# Design review: a nanobody against the RRM domain of human SR-related and CTD-associated factor 4

Target sequence: TTLWVGQLDKRTTQQDVASLLEEFGPIESINMIPPRGCAYIVMVHRQDAYRALQKLSRGNYKVNQKSIKIAWALN

Starting nanobody (VHH) sequence: EVQLVESGGGVVQPGGSLRLSCAASGFSSSALVMYWYRQAAGIERELIASISYRGVTNYVDSVKGRFTISRDNSENTMYLQMNSLRAEDTGLYYCAALLPVNRDTTKNYWGQGTLVTVSS

Co-folded model of the target and the binder:
């Protein structure tokens, strides 16, 4: 199950994305898509991905002072 | 090639201490996050501690106060100081590291494990 995080500022790095998600559990991979201002993240454990989506989708979370969006990645 | 090598496992009495090390090699960038897992016989591998590049640590409740994770970013080495060991801590201890493959891609890598046995 893959998470999509969008509306990333141009300065946003893999480290910034990792920092956003590290509290929820171990990360399997991060794939940045700079032209689209987004990233795809796979968590090692599916339940951690669910918790991250629930928490981060309900607040006004920011990375590099820009509000982010989070959703399940489209397949 | 990326390699993670754990060391420091062994046999120890209840109440004793061990210090585990995990050395990462085969890449030039610092790990974004490093993790310790353990696996007891018949049980799924369990995350027990993590440490970010910036030093933010997380622990599961069962080890909090007894185990301390630390890292040396200049050497890509992580440590786990285990104090007040209990029989329930017996298992195979794995390190894992979230490593940048390039500027846009990171992946998690696993070590092979080091055995810790706590018995009288």
């Amino acid at each position: 199950t893959t998470l999509w995080v969008g509306q990333l500022d141009k300065r946003t790095t893999q480290q910034d994305v990792a920092s956003l998600l590290e509290e929820f559990g171990p990360i399997e991979s991060i794939n940045m898509i700079p032209p689209r201002g987004c990233a795809y993240i796979v968590m090692v454990h599916r339940q951690d991905a669910y918790r991250a989506l629930q928490k981060l989708s309900r607040g006004n979370y920011k990375v590099n002072q820009k509000s982010i969006k989070i959703a399940w990645a489209l397949n | 090639e990326v390699q993670l090598v754990e060391s420091g496992g062994g046999v120890v009495q209840p109440g004793g201490s061990l210090r585990l090390s995990c050395a990462a090699s085969g890449f030039s960038s610092s790990a974004l996050v490093m993790y310790w897992y353990r696996q007891a016989a018949g049980i799924e591998r369990e995350l027990i501690a993590s440490i970010s590049y910036r030093g933010v640590t997380n622990y599961v409740d069962s080890v909090k106060g007894r185990f301390t994770i630390s890292r040396d970013n200049s050497e890509n080495t992580m440590y786990l100081q285990m104090n007040s060991l209990r029989a329930e801590d017996t298992g195979l201890y794995y390190c894992a590291a979230l490593l940048p493959v390039n500027r846009d891609t990171t992946k998690n890598y696993w070590g092979q494990g080091t055995l810790v046995t706590v018995s009288s």

The site ran from the target helix bearing Gln14, Gln15 and Glu22, through a loop at Gly25 to Ile27, into a strand from Glu28 to Met32. The starting binder laid CDR3 along that strand, while CDR1, CDR2 and the framework met the helix and loop. Numbering is sequential along each chain and follows no antibody scheme. All structures and binding effects here were computed, and none was measured.

## CDR3 and its flanks

The first mutant put histidine in place of binder Asn58, which grazed target Glu22, and tyrosine in place of Asp104, which paired backbones with target Met32 and lay against Met32 and Pro34. The modelled interface was plausibly more stable, and this mutant became the incumbent. His58 brushed target Glu22 and Glu23, while Tyr104 kept the aspartate's contacts. These small differences did not explain the gain or assign it to either mutation.

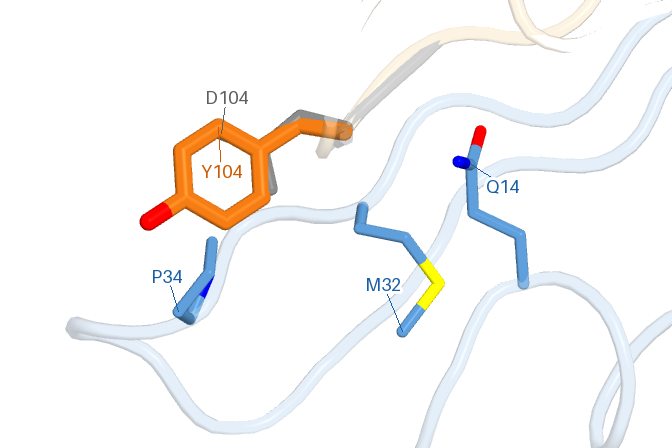
Tyrosine (orange) in place of binder Asp104 (gray), with target Gln14, Met32 and Pro34 in blue. These views use one predicted model apiece and draw its polar contacts as dashes; the description keeps to bonds found in a majority of the models.

Next came leucine in place of binder Arg103, whose backbone hydrogen-bonded to target Gln14. Predicted affinity hardly moved, and the incumbent stayed. Leucine kept the bond, which presumably needed no particular side chain.

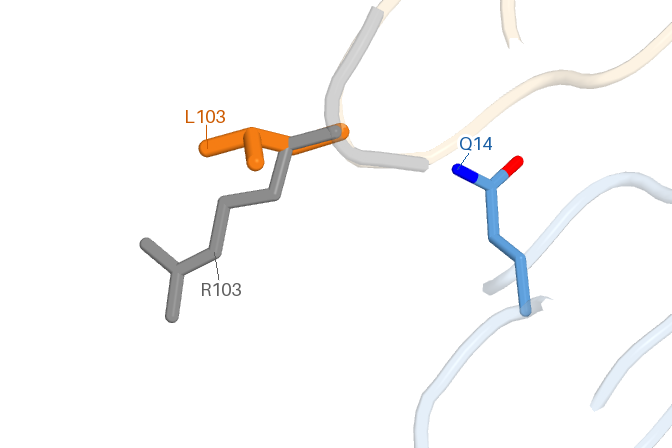
Leucine in place of binder Arg103, with target Gln14.

A double mutant carried tryptophan in place of binder Leu98, which rested on target Ile27, and methionine in place of Thr105, which hydrogen-bonded to target Asn31 and, through its backbone, Gln14. The predicted effect on binding was severely detrimental, and both were dropped. The complex could not be modelled reliably. Added bulk may have crowded the interface, but neither mutation could be blamed individually.

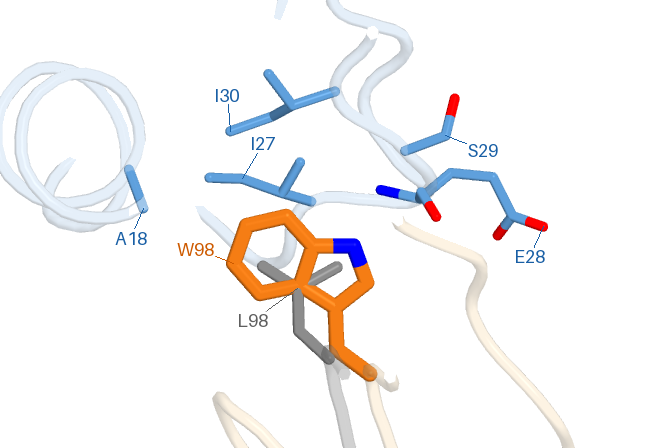
Tryptophan in place of binder Leu98, with target Ala18 and Ile27 through Ile30.

Serine was tried in place of binder Tyr104, which lay against target Met32 and Pro34. The computed interface was plausibly as stable as before, so tyrosine remained. Serine lost Pro34 but kept the packing and backbone pairing with Met32, suggesting that the aromatic ring contributed little.

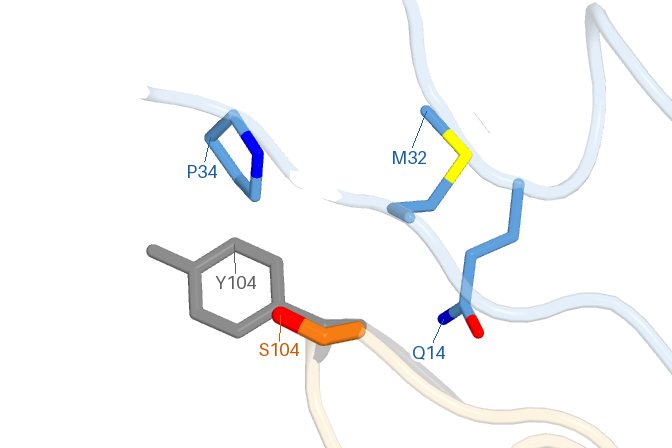
Serine in place of binder Tyr104, with target Gln14, Met32 and Pro34.

Another mutant combined isoleucine in place of binder Leu32, which touched target Gln14, Gln15 and Ala18, with leucine in place of Asn102, whose backbone bonded to Gln14. Expected affinity stayed about level, and neither was kept. Ile32 lost Ala18 and Leu102 only skimmed Gln14, while binder His58 settled against target Glu22. Small losses and gains may have cancelled.

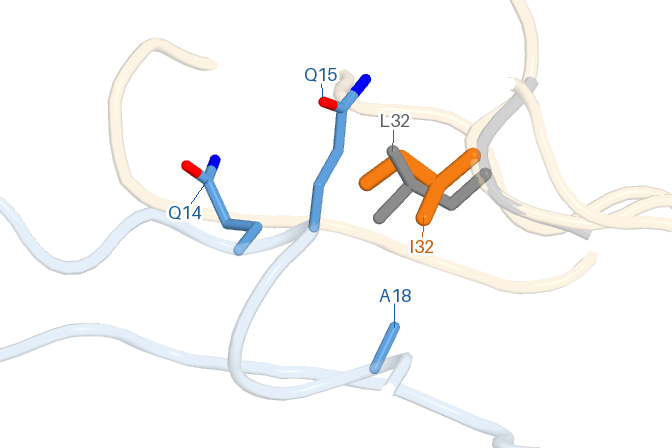
Isoleucine in place of binder Leu32, with target Gln14, Gln15 and Ala18.

Glycine then went in place of binder Thr105, the hydrogen-bond partner of target Gln14 and Asn31. The predicted effect on binding was favorable, making this the new incumbent. Gly105 kept the backbone bond to Gln14 and gave up Asn31. Elsewhere, binder Ser52 gained packing and a hydrogen bond with target Glu22, and binder Leu47 reached target Val44, although some packing on target Ala18, Pro26 and Ile27 disappeared. Glycine's small size and flexible backbone may have let the whole binder reseat.

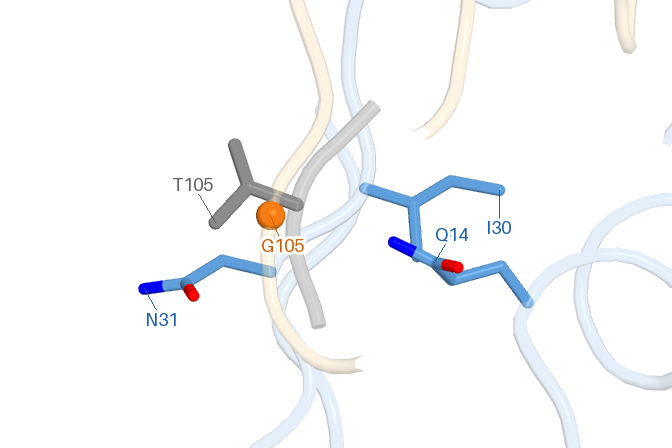
Glycine in place of binder Thr105, with target Gln14, Ile30 and Asn31.

Serine followed in place of binder Arg103, which by now only grazed target Gln14 and Met32. The modelled interface was plausibly no more or less stable, and arginine stayed. Serine touched the same residues just as lightly. Together with the leucine result, this suggested that the side chain mattered little.

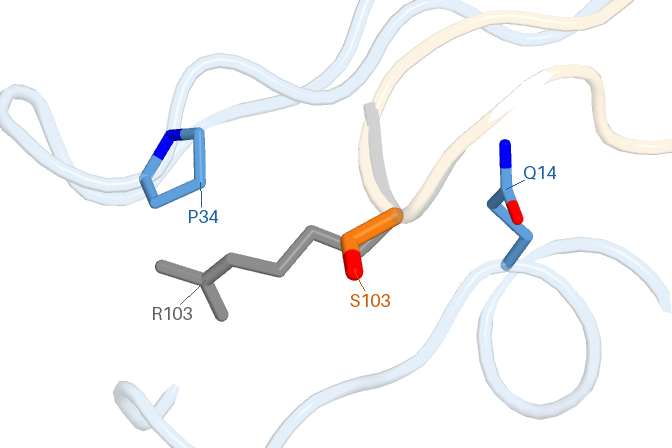
Serine in place of binder Arg103, with target Gln14 and Pro34.

## The target's central loop and adjoining strand

Arginine was put in place of binder Tyr35, which hydrogen-bonded to the backbone of target Ile27. Predicted affinity was essentially unmoved, and the incumbent stood. Arg35 preserved the bond, binder Leu98 regained target Ile27, and binder Asn108 gained a hydrogen bond to target Glu28. Either long hydrogen-bond donor apparently served at position 35.

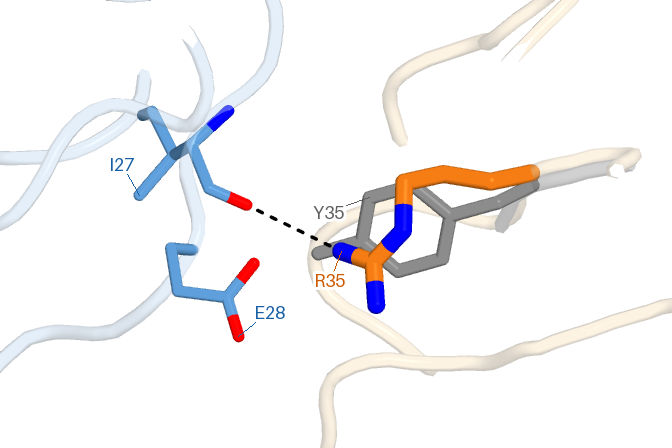
Arginine in place of binder Tyr35, with target Ile27 and Glu28.

The next mutant had threonine in place of binder His58 and arginine in place of Asn108. In the incumbent, His58 bonded to the backbone of target Glu22 and lay against Glu23, Gly25 and Pro26, while Asn108 bonded to the backbone of target Glu28. The computed effect on binding was strongly detrimental, and the pair was discarded. Thr58 had no lasting target contact, whereas Arg108 formed a salt bridge with Glu28 and bonded to the backbone of target Ile27. Binder Leu47, Ser52 and Arg54 also lost packing. Losing the histidine's contacts may have outweighed the salt bridge, though the mutations were not tested separately.

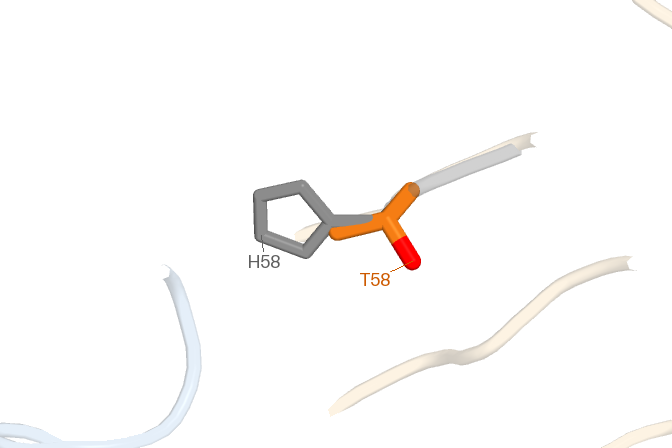
Threonine in place of binder His58, with the old binder superimposed on the new pose.

Tyrosine went in place of binder Thr106, which sat against target Ile30 and hydrogen-bonded to its backbone. The predicted interface was plausibly far less stable, so threonine was retained. Tyr106 paired backbones with Ile30, but its side chain engaged target Gln14 instead. Target Glu22 also lost its salt bridge to binder Arg54 and its packing with binder Ser52. A short hydroxyl side chain probably suited the strand edge, where a large ring shifted the binder.

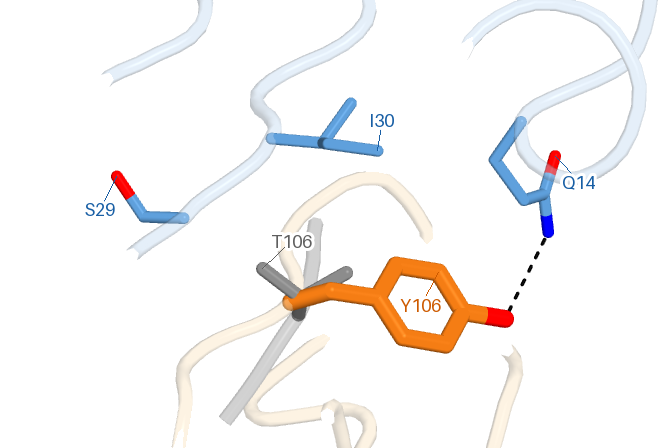
Tyrosine in place of binder Thr106, with target Gln14, Ser29 and Ile30.

In CDR1, tryptophan was tried in place of binder Val33, which scarcely reached target Ile27. Predicted affinity moved upward, and this mutant became the incumbent. Trp33 spread across target Glu22, Gly25, Pro26 and Ile27, and binder Tyr35, Ser50 and Leu98 gained packing on the same loop. Glycine leaves backbone exposed and proline stacks well against aromatic rings, so the broad indole likely covered a surface beyond valine's reach.

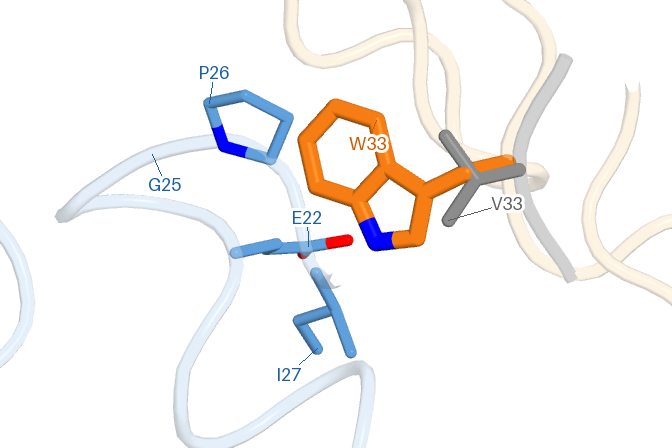
Tryptophan in place of binder Val33, with target Glu22, Gly25, Pro26 and Ile27.

## Around target Glu22

Arginine was tested in place of binder His58, which still bonded to the backbone of target Glu22 and touched Glu23, Gly25 and Pro26. The predicted effect on binding was neutral, and histidine stayed. Arg58 kept Pro26, bonded to the backbone of target Phe24 and formed a salt bridge with target Asp48, but also approached target Arg51. That repulsion and the lost packing may have offset the gains.

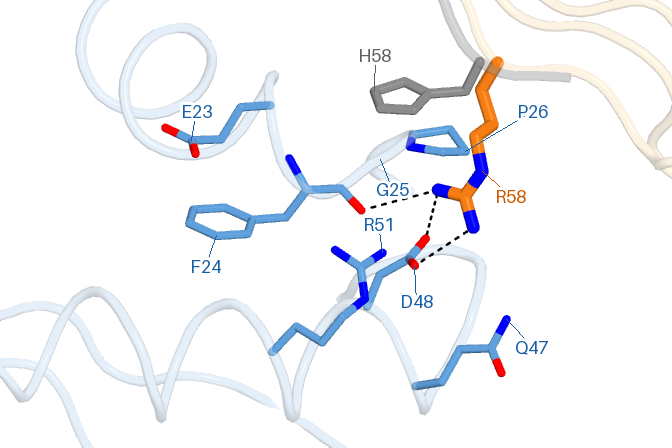
Arginine in place of binder His58, with target Glu23 through Pro26, Gln47, Asp48 and Arg51.

Methionine came next, in place of binder Val56, which leaned on target Glu22. The modelled interface was plausibly as stable as the incumbent's, and valine remained. Met56 reached target Glu23 too, but a flexible nonpolar chain probably gained little against charged residues.

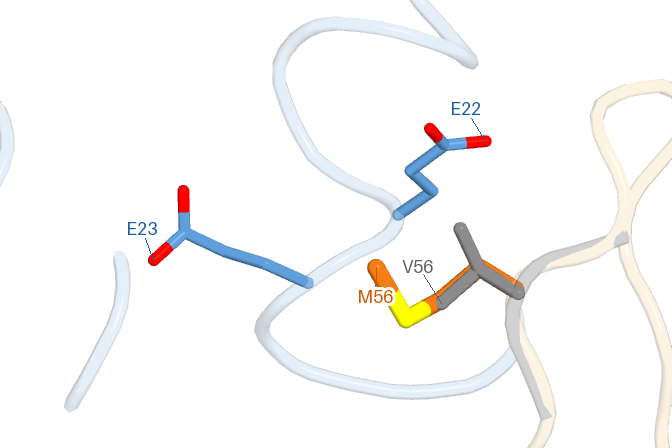
Methionine in place of binder Val56, with target Glu22 and Glu23.

Lysine was put in place of binder Arg54, which lay against target Ser19 and Glu22, hydrogen-bonding to the former and forming a salt bridge with the latter. Computed affinity did not move appreciably, and arginine was kept. Lys54 retained the packing without either polar link, suggesting that those links added little net stability, perhaps because water competes for such groups.

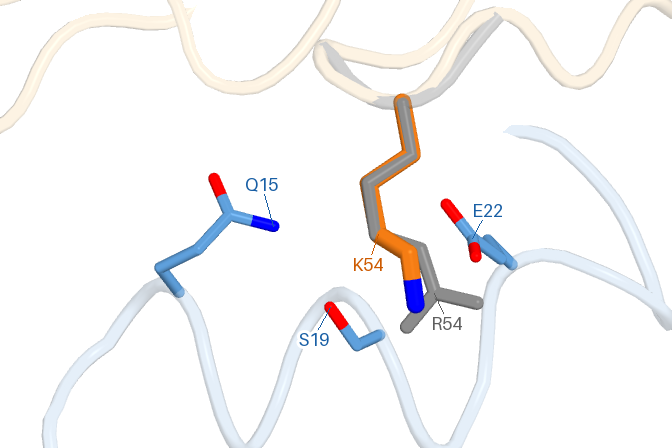
Lysine in place of binder Arg54, with target Gln15, Ser19 and Glu22.

Glutamate went in place of binder Ser52, which touched and hydrogen-bonded to target Glu22. The expected effect on binding was heavily detrimental, and the mutation was rejected. Glu52 merely brushed target Ser19, and binder Trp33 came away from target Gly25, Pro26 and Ile27, although CDR3 gained some contacts. A longer, negative side chain beside Glu22 likely pushed this face of the binder away.

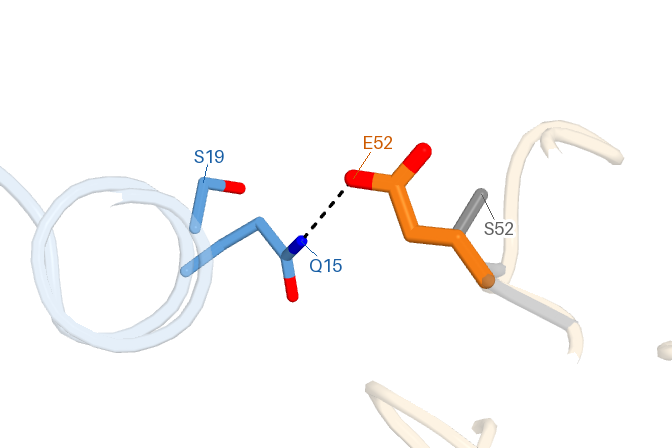
Glutamate in place of binder Ser52, with target Gln15 and Ser19 and the old binder superimposed on the new pose.

Isoleucine was tried in place of binder Trp33, which covered target Glu22 and Gly25 through Ile27. The modelled interface was plausibly much less stable, and tryptophan stayed. Ile33 only grazed Ile27, and binder Ser50, Tyr53 and Arg54 lost packing. As with valine, hydrophobicity without breadth seemed insufficient.

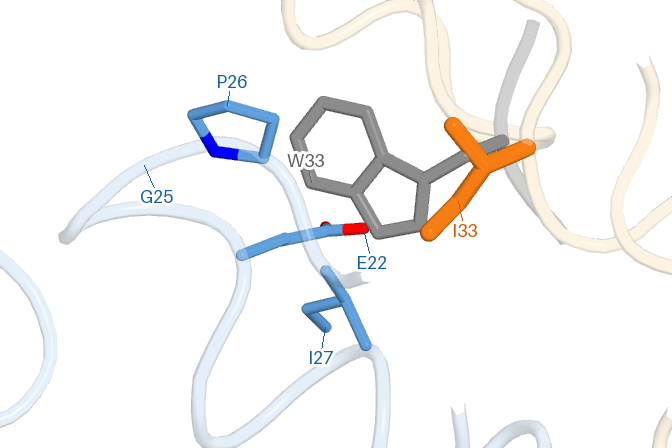
Isoleucine in place of binder Trp33, with target Glu22, Gly25, Pro26 and Ile27.

## The whole interface

The best design carried tryptophan in place of Val33, histidine in place of Asn58, tyrosine in place of Asp104 and glycine in place of Thr105. Its predicted binding was far better than the starting design's, and its interface was modelled with confidence.

Final sequence: EVQLVESGGGVVQPGGSLRLSCAASGFSSSALWMYWYRQAAGIERELIASISYRGVTHYVDSVKGRFTISRDNSENTMYLQMNSLRAEDTGLYYCAALLPVNRYGTKNYWGQGTLVTVSS

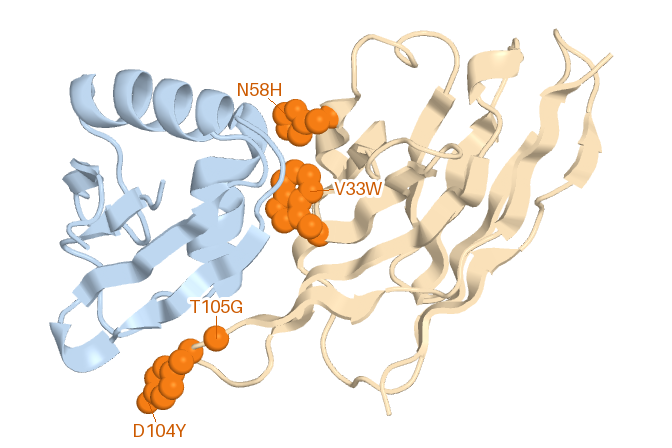
The final complex, with the target pale blue, the binder pale orange and the side chains that differ from the start as orange spheres.

The predictions favored a binder that covered the target's Gly25 to Ile27 loop with a broad aromatic side chain at binder position 33, supported by a hydrogen-bond donor at 35 and histidine or arginine at 58. Beside target Glu22 they favored a small, neutral hydroxyl at binder position 52. Along the target strand they favored a CDR3 that bonded to the backbone, with glycine at 105 and threonine at 106. Binder positions 54, 56, 103 and 104 tolerated the alternatives tried.

The predictions argued against an acid at binder position 52, a smaller aliphatic residue at 33 and a bulky ring at 106. They also disfavored Trp98 with Met105 and Thr58 with Arg108, though that evidence applied only to the pairs.